Changing a nanobody's interface with a HicB family protein

The target was a HicB family protein from Eubacteriales.

Target sequence: MKYVYPVIFTQTADCVLVDVPVLDIQTEGTDMADAISMARDSIGLKGITLEDQGLEIPKPTKDIKKESNFSSEGDSLVSFVDIDFSDYRRMIDNRTVRKNVTLPSWLNYKAEQANVNFSKILQDGLISYLGLEQHH

Starting nanobody, numbered sequentially along the chain: QVQLQESGGGLVQAGGSLRLSCAGSGRTISGYNMAWFRQAPGKEREFVSSILRLSGATVYRDSVKGRFTIARDNAANAVYLQMNSLKPEDTAVYYCAALDGGQILLYWGQGTQVTVSS

Structure prediction before any mutation:
């Protein structure tokens, strides 16, 4: 099911600013095409992040409000950006890759005795090392 | 990859000023939208201000507009929050954060305490 969010785009001399009031998203793109892509990606990421936190995704409204954090920065227009959160989630999930790793024999033995989920431990370790706890 | 270290917090009387600093290390912060968040005891962490990586456009929480100013210095690999006309309601731990283009927090620091006495 696709949802359609109103998005305020503000053209400046150097870039296009993006404001999605329903989701409290502020971002930008280098031009209008990039700004639309950044808006869709931001909406998708915000939505699946809220779902993973057990929160409801704010629904779009039919009321289009032309009030932006960036209205003083240039000419603004309101447009619409579509998103299917299920498709977006599948795209993110489908980016899982396989890695071959080598462990010392003694460590592998202990891990197997403890019935460790190797993929989850590796993923959690990488998330922690990279500071990405907000994603999963 | 990016490590963020906040500084500049402290105790200040209402009406006073503080300048918070957020130093980045490991990788430049120029590729990220940067933000400040704050958390008072027993409350959820809330957005304070952000500065976008391409334009330098700034966003402020309504309650701090006109009092707080965010600035980025890419040469120093740092972000600052100038806080003027401080109120007791501004008391919180302030966190610096780096965000991707989807406004998802990728990195953040340990925080710096700001206490505003009446």
């Amino acid at each position: 099911m696709k949802y359609v969010y109103p998005v305020i785009f503000t053209q400046t001399a150097d870039c296009v600013l993006v404001d999605v009031p329903v989701l409290d998203i502020q971002t930008e793109g280098t031009d209008m095409a990039d700004a639309i892509s950044m808006a869709r990606d931001s909406i998708g990421l915000k939505g699946i992040t809220l779902e993973d936190q057990g929160l409801e995704i704010p629904k779009p409204t039919k009321d289009i409000k032309k009030e932006s954090n960036f209205s003083s920065e240039g000419d603004s227009l309101v447009s619409f950006v579509d998103i299917d959160f299920s498709d977006y989630r599948r795209m993110i999930d489908n980016r899982t890759v396989r890695k071959n790793v080598t462990l010392p024999s003694w460590l592998n033995y202990k891990a197997e005795q403890a019935n460790v989920n190797f993929s989850k431990i590796l993923q959690d370790g990488l998330i922690s090392y990279l500071g990405l706890e907000q994603h999963h | 990859q990016v490590q963020l270290q906040e500084s500049g917090g402290g105790l200040v009387q209402a009406g006073g000023s503080l300048r918070l600093s957020c130093a980045g290390s490991g990788r430049t912060i120029s590729g990220y939208n940067m933000a400040w968040f704050r958390q008072a005891p027993g409350k959820e962490r809330e957005f304070v201000s952000s500065i976008l990586r391409l334009s330098g456009a700034t966003v402020y929480r309504d309650s701090v507009k006109g009092r707080f100013t965010i600035a980025r210095d890419n040469a120093a690999n740092a972000v600052y929050l100038q806080m003027n006309s401080l109120k007791p309601e501004d008391t919180a731990v302030y966190y610096c954060a780096a965000l991707d283009g989807g406004q998802i927090l990728l990195y953040w620091g340990q925080g710096t305490q700001v206490t505003v006495s009446s």

All structures and outcomes described here come from computed predictions of the interface, and no affinity was measured.

Round 1 made the replacement S55H in the nanobody's CDR2, which was predicted to weaken binding. Serine had formed hydrogen bonds to target E28 through both its backbone and its side chain. Histidine kept the backbone bond and lay against target T12, C15 and L17, but the side-chain bond disappeared. The nanobody also shifted, and its L54 lost contact with target G29. The ring's added contacts apparently did not make up for losing a small hydroxyl group well placed beside the glutamate. The starting design remained the current lead.

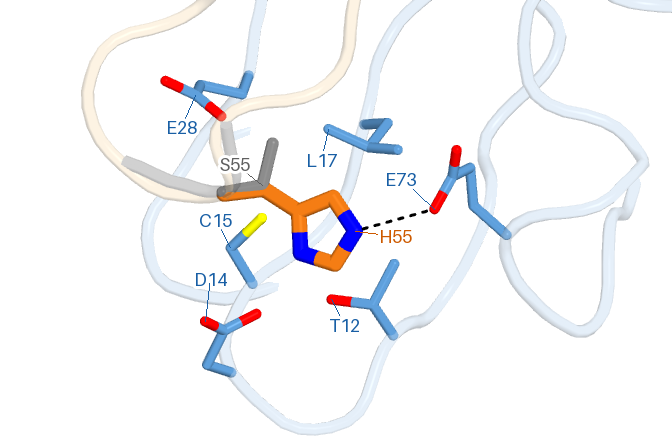
S55H is shown with the old side chain in gray, the new one in orange, and target residues including T12, C15, L17 and E28 in blue. Here and below, any dashes link polar atoms that lie close in one sampled model; the text goes by what most predictions agree on, which may be fewer bonds.

Round 2 tried S55P at the same position, and the predicted effect was strongly negative. The variant could not be placed reliably on the target, so there were no new contacts to interpret. Proline lacks both the hydroxyl and the backbone NH of serine, and its ring restricts the shape of a loop. It probably could not preserve the bonding to target E28, part of which histidine had retained. S55 stayed.

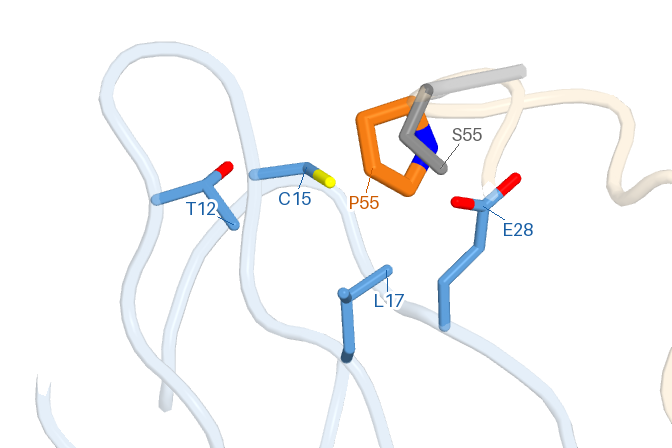
The S55P variant is laid onto the earlier design's pose, beside target T12, C15, L17 and E28.

In round 3, the CDR2 replacement L52T was predicted to be very harmful. Leucine had rested against target T27 and E28, on the strand that the next few nanobody residues held through hydrogen bonds. With threonine, no dependable binding arrangement emerged. Threonine is shorter and more polar, and it branches close to the backbone, so it may have failed to fill the space that leucine occupied. The replacement was dropped.

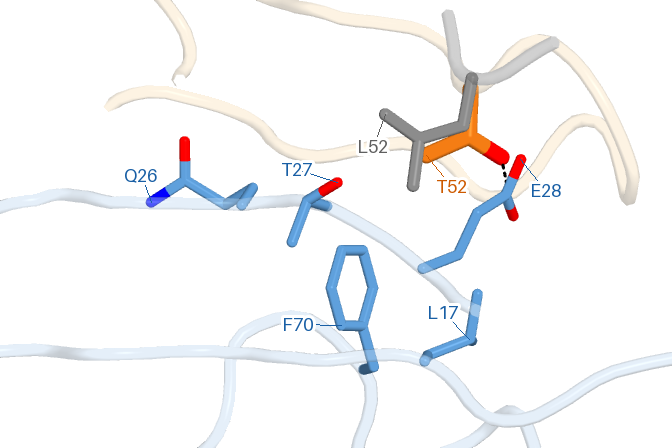
L52T is shown with target L17, Q26, T27, E28 and F70.

Round 4 tested L52Q, which was predicted to weaken binding greatly. Again, leucine's contacts with target T27 and E28 gave way to a complex too uncertain to read. Glutamine is long enough to reach as far as leucine, so a lack of length could not explain both results. Together, the two rounds suggested that this position needed a nonpolar side chain. The current lead kept L52.

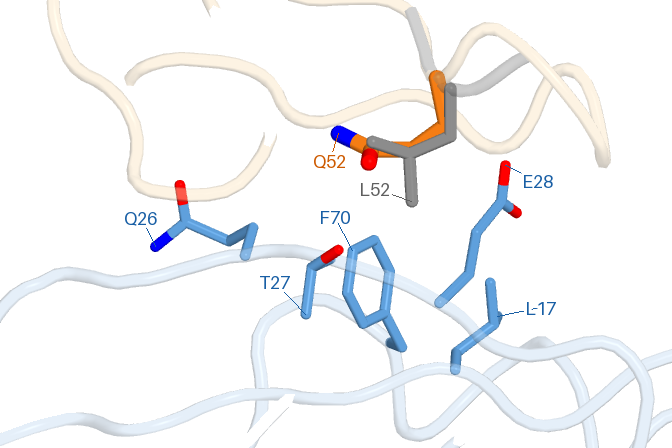
L52Q appears near target Q26, T27 and E28, with L17 and F70 also drawn.

Round 5 combined A57K in CDR2 with G101Y in CDR3. The pair was predicted to be harmless, with no clear gain. Lysine kept alanine's contacts with target L17 and F70 and added a salt bridge to target E73. Glycine had made backbone hydrogen bonds to target T27 and S42. Tyrosine retained only the S42 bond of these, but it touched target M38 and D41 and formed a hydrogen bond to the latter. Elsewhere, nanobody V59 gained contact with target N69, while nanobody L54 lost target G29.

The two replacements might each have been neutral, or their effects might have cancelled. Either way, a new salt bridge and an added aromatic ring did not guarantee a better prediction. Neither replacement was carried forward.

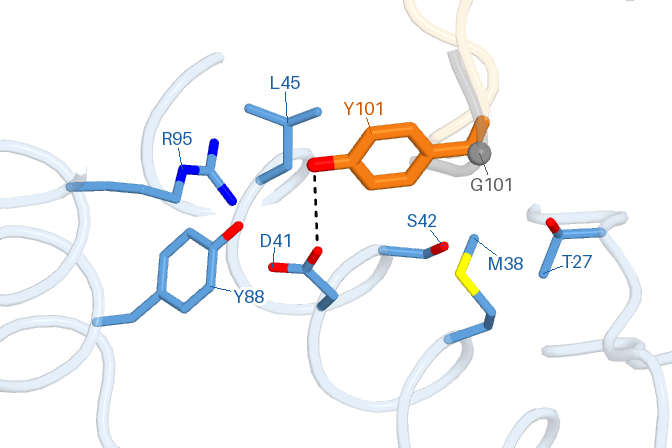
G101Y is shown with target residues including T27, M38, D41 and S42.

Round 6 introduced R53F and A57F, both in CDR2, with a negative predicted effect. Position 53 kept its backbone hydrogen bond to target E28, an interaction that does not require a particular side chain. At position 57, phenylalanine met target E73 in place of alanine's partners, L17 and F70. The nanobody moved on the target, and its G102 gained a backbone hydrogen bond to target S42. The ring may have fitted poorly where alanine had sat, but the removal of arginine could also have mattered. Both replacements were discarded.

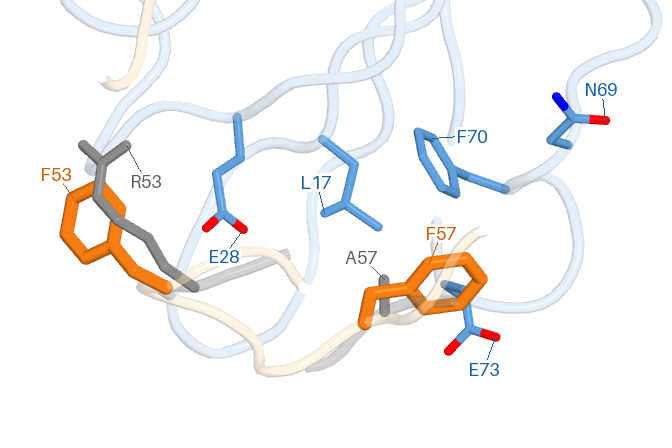
A57F and R53F are shown with target L17, E28, N69, F70 and E73.

In round 7, T58I in CDR2 left predicted binding about the same. Threonine had only grazed target F70, and isoleucine made no lasting contact with the target. Extra hydrophobic surface usually helps only if it becomes buried, and this position seemed to offer little chance of that. The starting design was still the current lead.

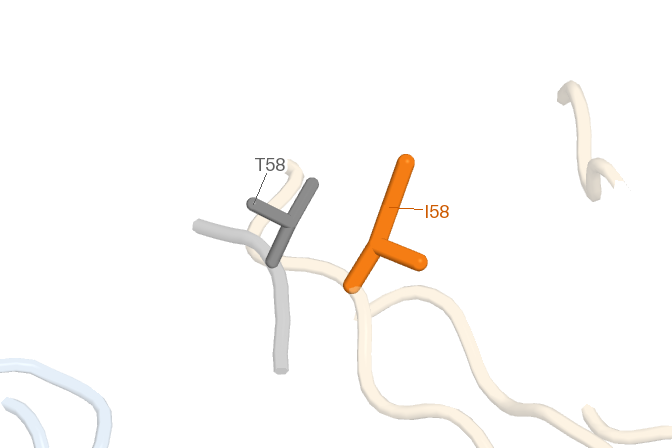
T58I is shown with no target residue close enough to be drawn.

Round 8 made the CDR3 replacement I104L, which was predicted to strengthen binding. Both isoleucine and leucine lay against target L45, so the contacts alone did not explain the gain. The two side chains have the same atoms but branch at different points, and leucine may have settled more comfortably against the helix that carries target L45. The I104L design became the current lead.

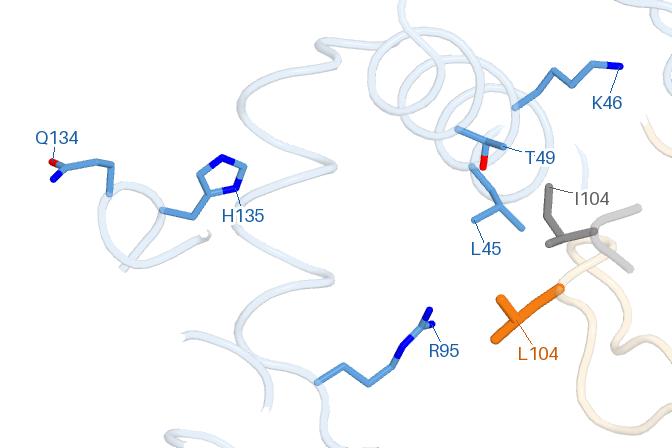
I104L is shown with target residues including L45, K46 and T49.

Round 9 added L54R and A57K to CDR2 of this lead, and together they were predicted to be harmful. Leucine had touched target C15, E28, G29 and T30. Arginine kept E28 and T30, along with the backbone hydrogen bond to E28, but lost C15 and G29. Alanine at position 57 had touched only target F70 in this lead, whereas lysine also reached target L17 and again formed a salt bridge with target E73. Reduced packing at position 54 was a plausible cause, although neither replacement was tested alone. Exposed salt bridges often contribute little because water competes for both charges. The pair was not kept.

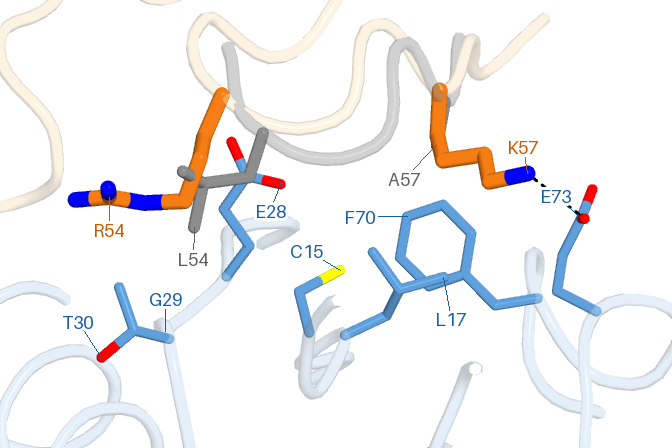
L54R and A57K appear with target C15, L17, E28, G29, T30, F70 and E73.

Round 10 tested G101N in CDR3, and the predicted effect was positive. In the current lead, glycine had offered only a backbone hydrogen bond to target T27. Asparagine formed hydrogen bonds to target T27 and D41 and to the backbone of target M38. It also nestled against target M38 and S42 and made a backbone hydrogen bond to S42. A compact amide can both donate and accept hydrogen bonds, which seemed to suit this partly polar site between the target's strand and helix.

The nanobody shifted as well. Its A57 regained target L17, and its Q103 gained a hydrogen bond to target Q26 while losing contact with T27. Its L54 lost target C15 and T30. The predicted benefit may therefore have reflected the new seating as well as the amide's own bonds. G101N joined I104L in the current lead.

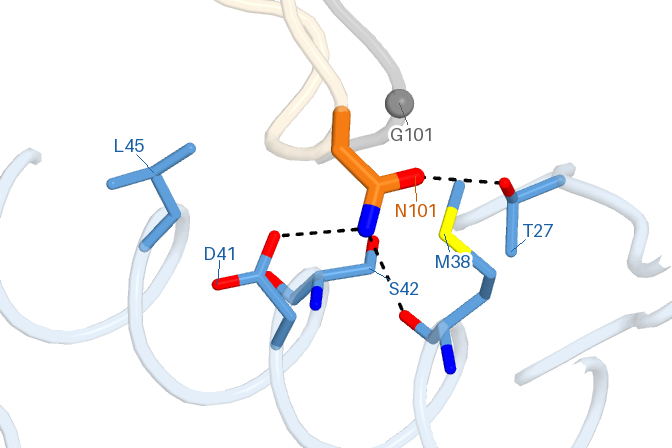
G101N is shown with the old binder laid onto the new pose, beside target T27, M38, D41, S42 and L45.

In round 11, the CDR2 replacement V59I was predicted to be harmless but no help. Valine and isoleucine both sat against target Q26 and F70. The site apparently had room for the additional carbon but offered it no new partner. The current lead kept V59.

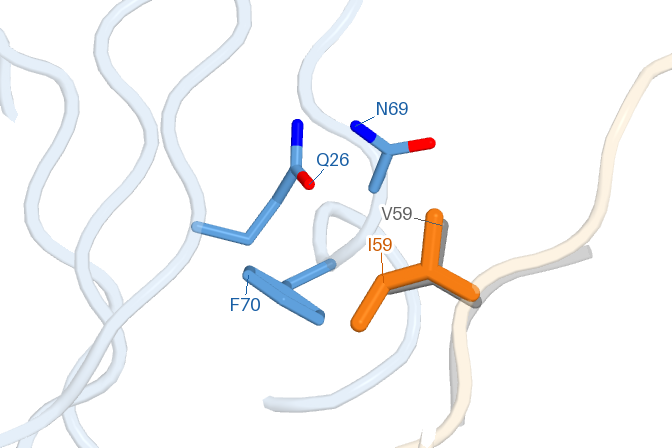
V59I is shown beside target Q26, N69 and F70.

Round 12 paired Q103G with L105P in CDR3, a combination predicted to be helpful. Glycine gave up glutamine's hydrogen bond to target Q26 and had no persistent contact of its own. Position 105 made no regular contact as either leucine or proline. The gains appeared between them, where nanobody L104 now reached target K46 and T49. Meanwhile, nanobody N101 lost its hydrogen bond to target T27 and both its bond and its packing with target M38.

Glycine permits unusual backbone angles and proline limits them, so the pair may have reshaped the loop to present L104 better to the helix. Neither replacement could be credited separately. Both entered the current lead, showing that a prediction could improve even as hydrogen bonds were lost.

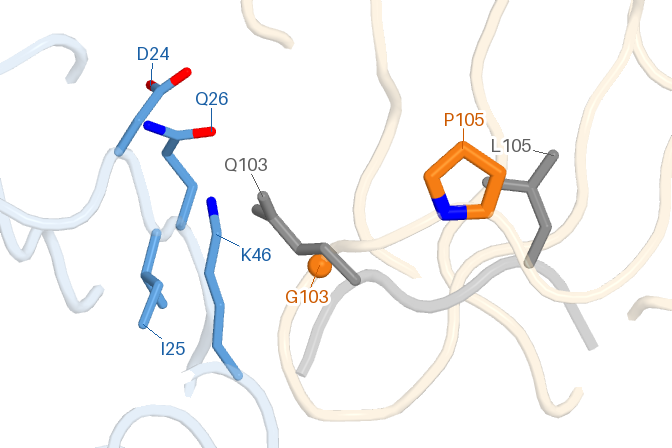
Q103G and L105P are shown with target D24, I25, Q26 and K46.

Round 13 made G102D in CDR3, which was predicted to weaken binding sharply. Glycine had only brushed target I25, S42, L45 and K46. Aspartate pressed against L45 but brought its negative charge close to that of target D41. Nanobody N101 lost its backbone hydrogen bond to target S42, nanobody D100 lost target L45, and nanobody V59 lost target N69. Charge repulsion, perhaps together with crowding, probably unsettled the loop. Despite its faint contacts, glycine seemed to matter here, and it was retained.

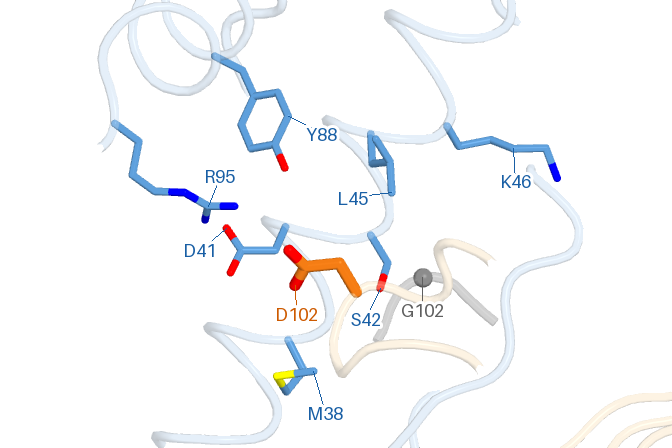
G102D is shown with target residues including D41, S42, L45 and K46.

In round 14, L52Y in CDR2 had a negative predicted effect. Leucine had contacted target T27 and E28, whereas tyrosine contacted target Q26, T27 and F70. Nanobody V59 lost its contact with target Q26, although nanobody L54 gained target G29. The larger ring appeared to leave E28 and intrude on the space used by V59. Taken with the threonine and glutamine results, this suggested that leucine's shape mattered along with its nonpolar character. The current lead was unchanged.

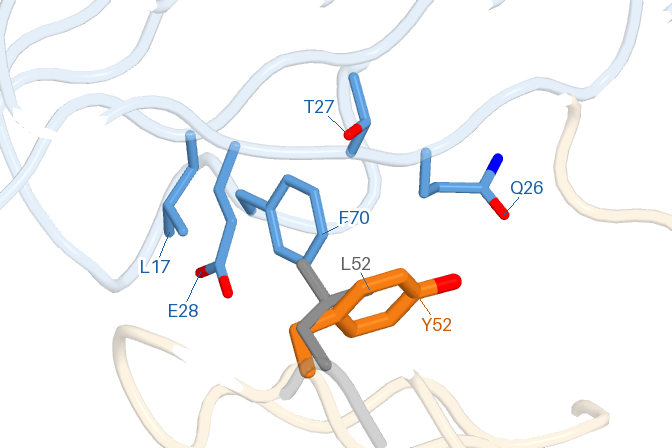
L52Y appears with target L17, Q26, T27, E28 and F70.

Round 15 tried L54I in CDR2, and the predicted effect was neutral. Isoleucine preserved leucine's backbone hydrogen bond and packing with target E28 but no longer touched target T30. That outer contact seemed dispensable when a similar nonpolar residue maintained the hold on E28. The replacement was not adopted.

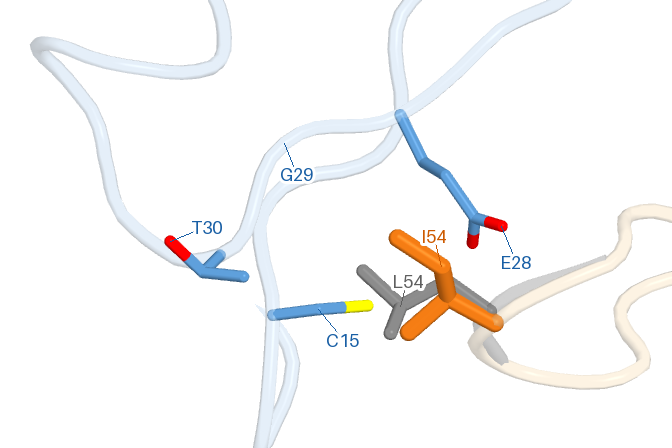
L54I is shown with target C15, E28, G29 and T30.

The best design overall was the lead from round 12, carrying G101N, Q103G, I104L and L105P, all in CDR3. It was predicted to bind far better than the starting nanobody, and its interface was modelled with confidence.

Final sequence: QVQLQESGGGLVQAGGSLRLSCAGSGRTISGYNMAWFRQAPGKEREFVSSILRLSGATVYRDSVKGRFTIARDNAANAVYLQMNSLKPEDTAVYYCAALDNGGLPLYWGQGTQVTVSS

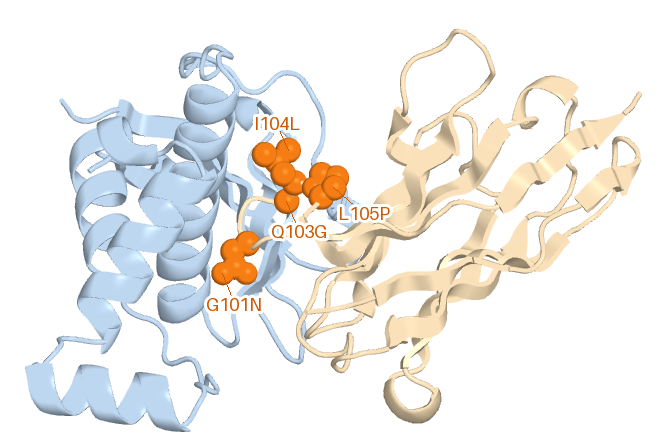
The whole final complex is shown with the target in pale blue, the nanobody in pale orange, and the side chains that differ from the start as orange spheres.

The predictions favored a binder that held the target's strand around E28 with CDR2 and the helix from D41 to T49 with CDR3. On the strand, nanobody positions 53 to 55 made backbone hydrogen bonds to target E28, with a small serine at 55 adding a side-chain bond. Position 52 favored leucine against target T27 and E28. Medium-sized nonpolar residues served at 54 (leucine or isoleucine) and 59 (valine or isoleucine). Alanine sufficed at 57 beside target L17 and F70, where larger residues, tested only in pairs, brought no net gain.

On the helix, the predictions favored a compact polar asparagine at nanobody position 101, with a backbone bond to target S42, and leucine at 104 against target K46 and T49, while nanobody D100 covered target L45. Glycine at 102 and the pairing of glycine at 103 with proline at 105 probably supported the loop shape behind these contacts. The predictions argued most strongly against threonine or glutamine at 52, proline at 55, and a negative side chain at 102 near target D41, and less strongly against bulky rings at 52 or 55.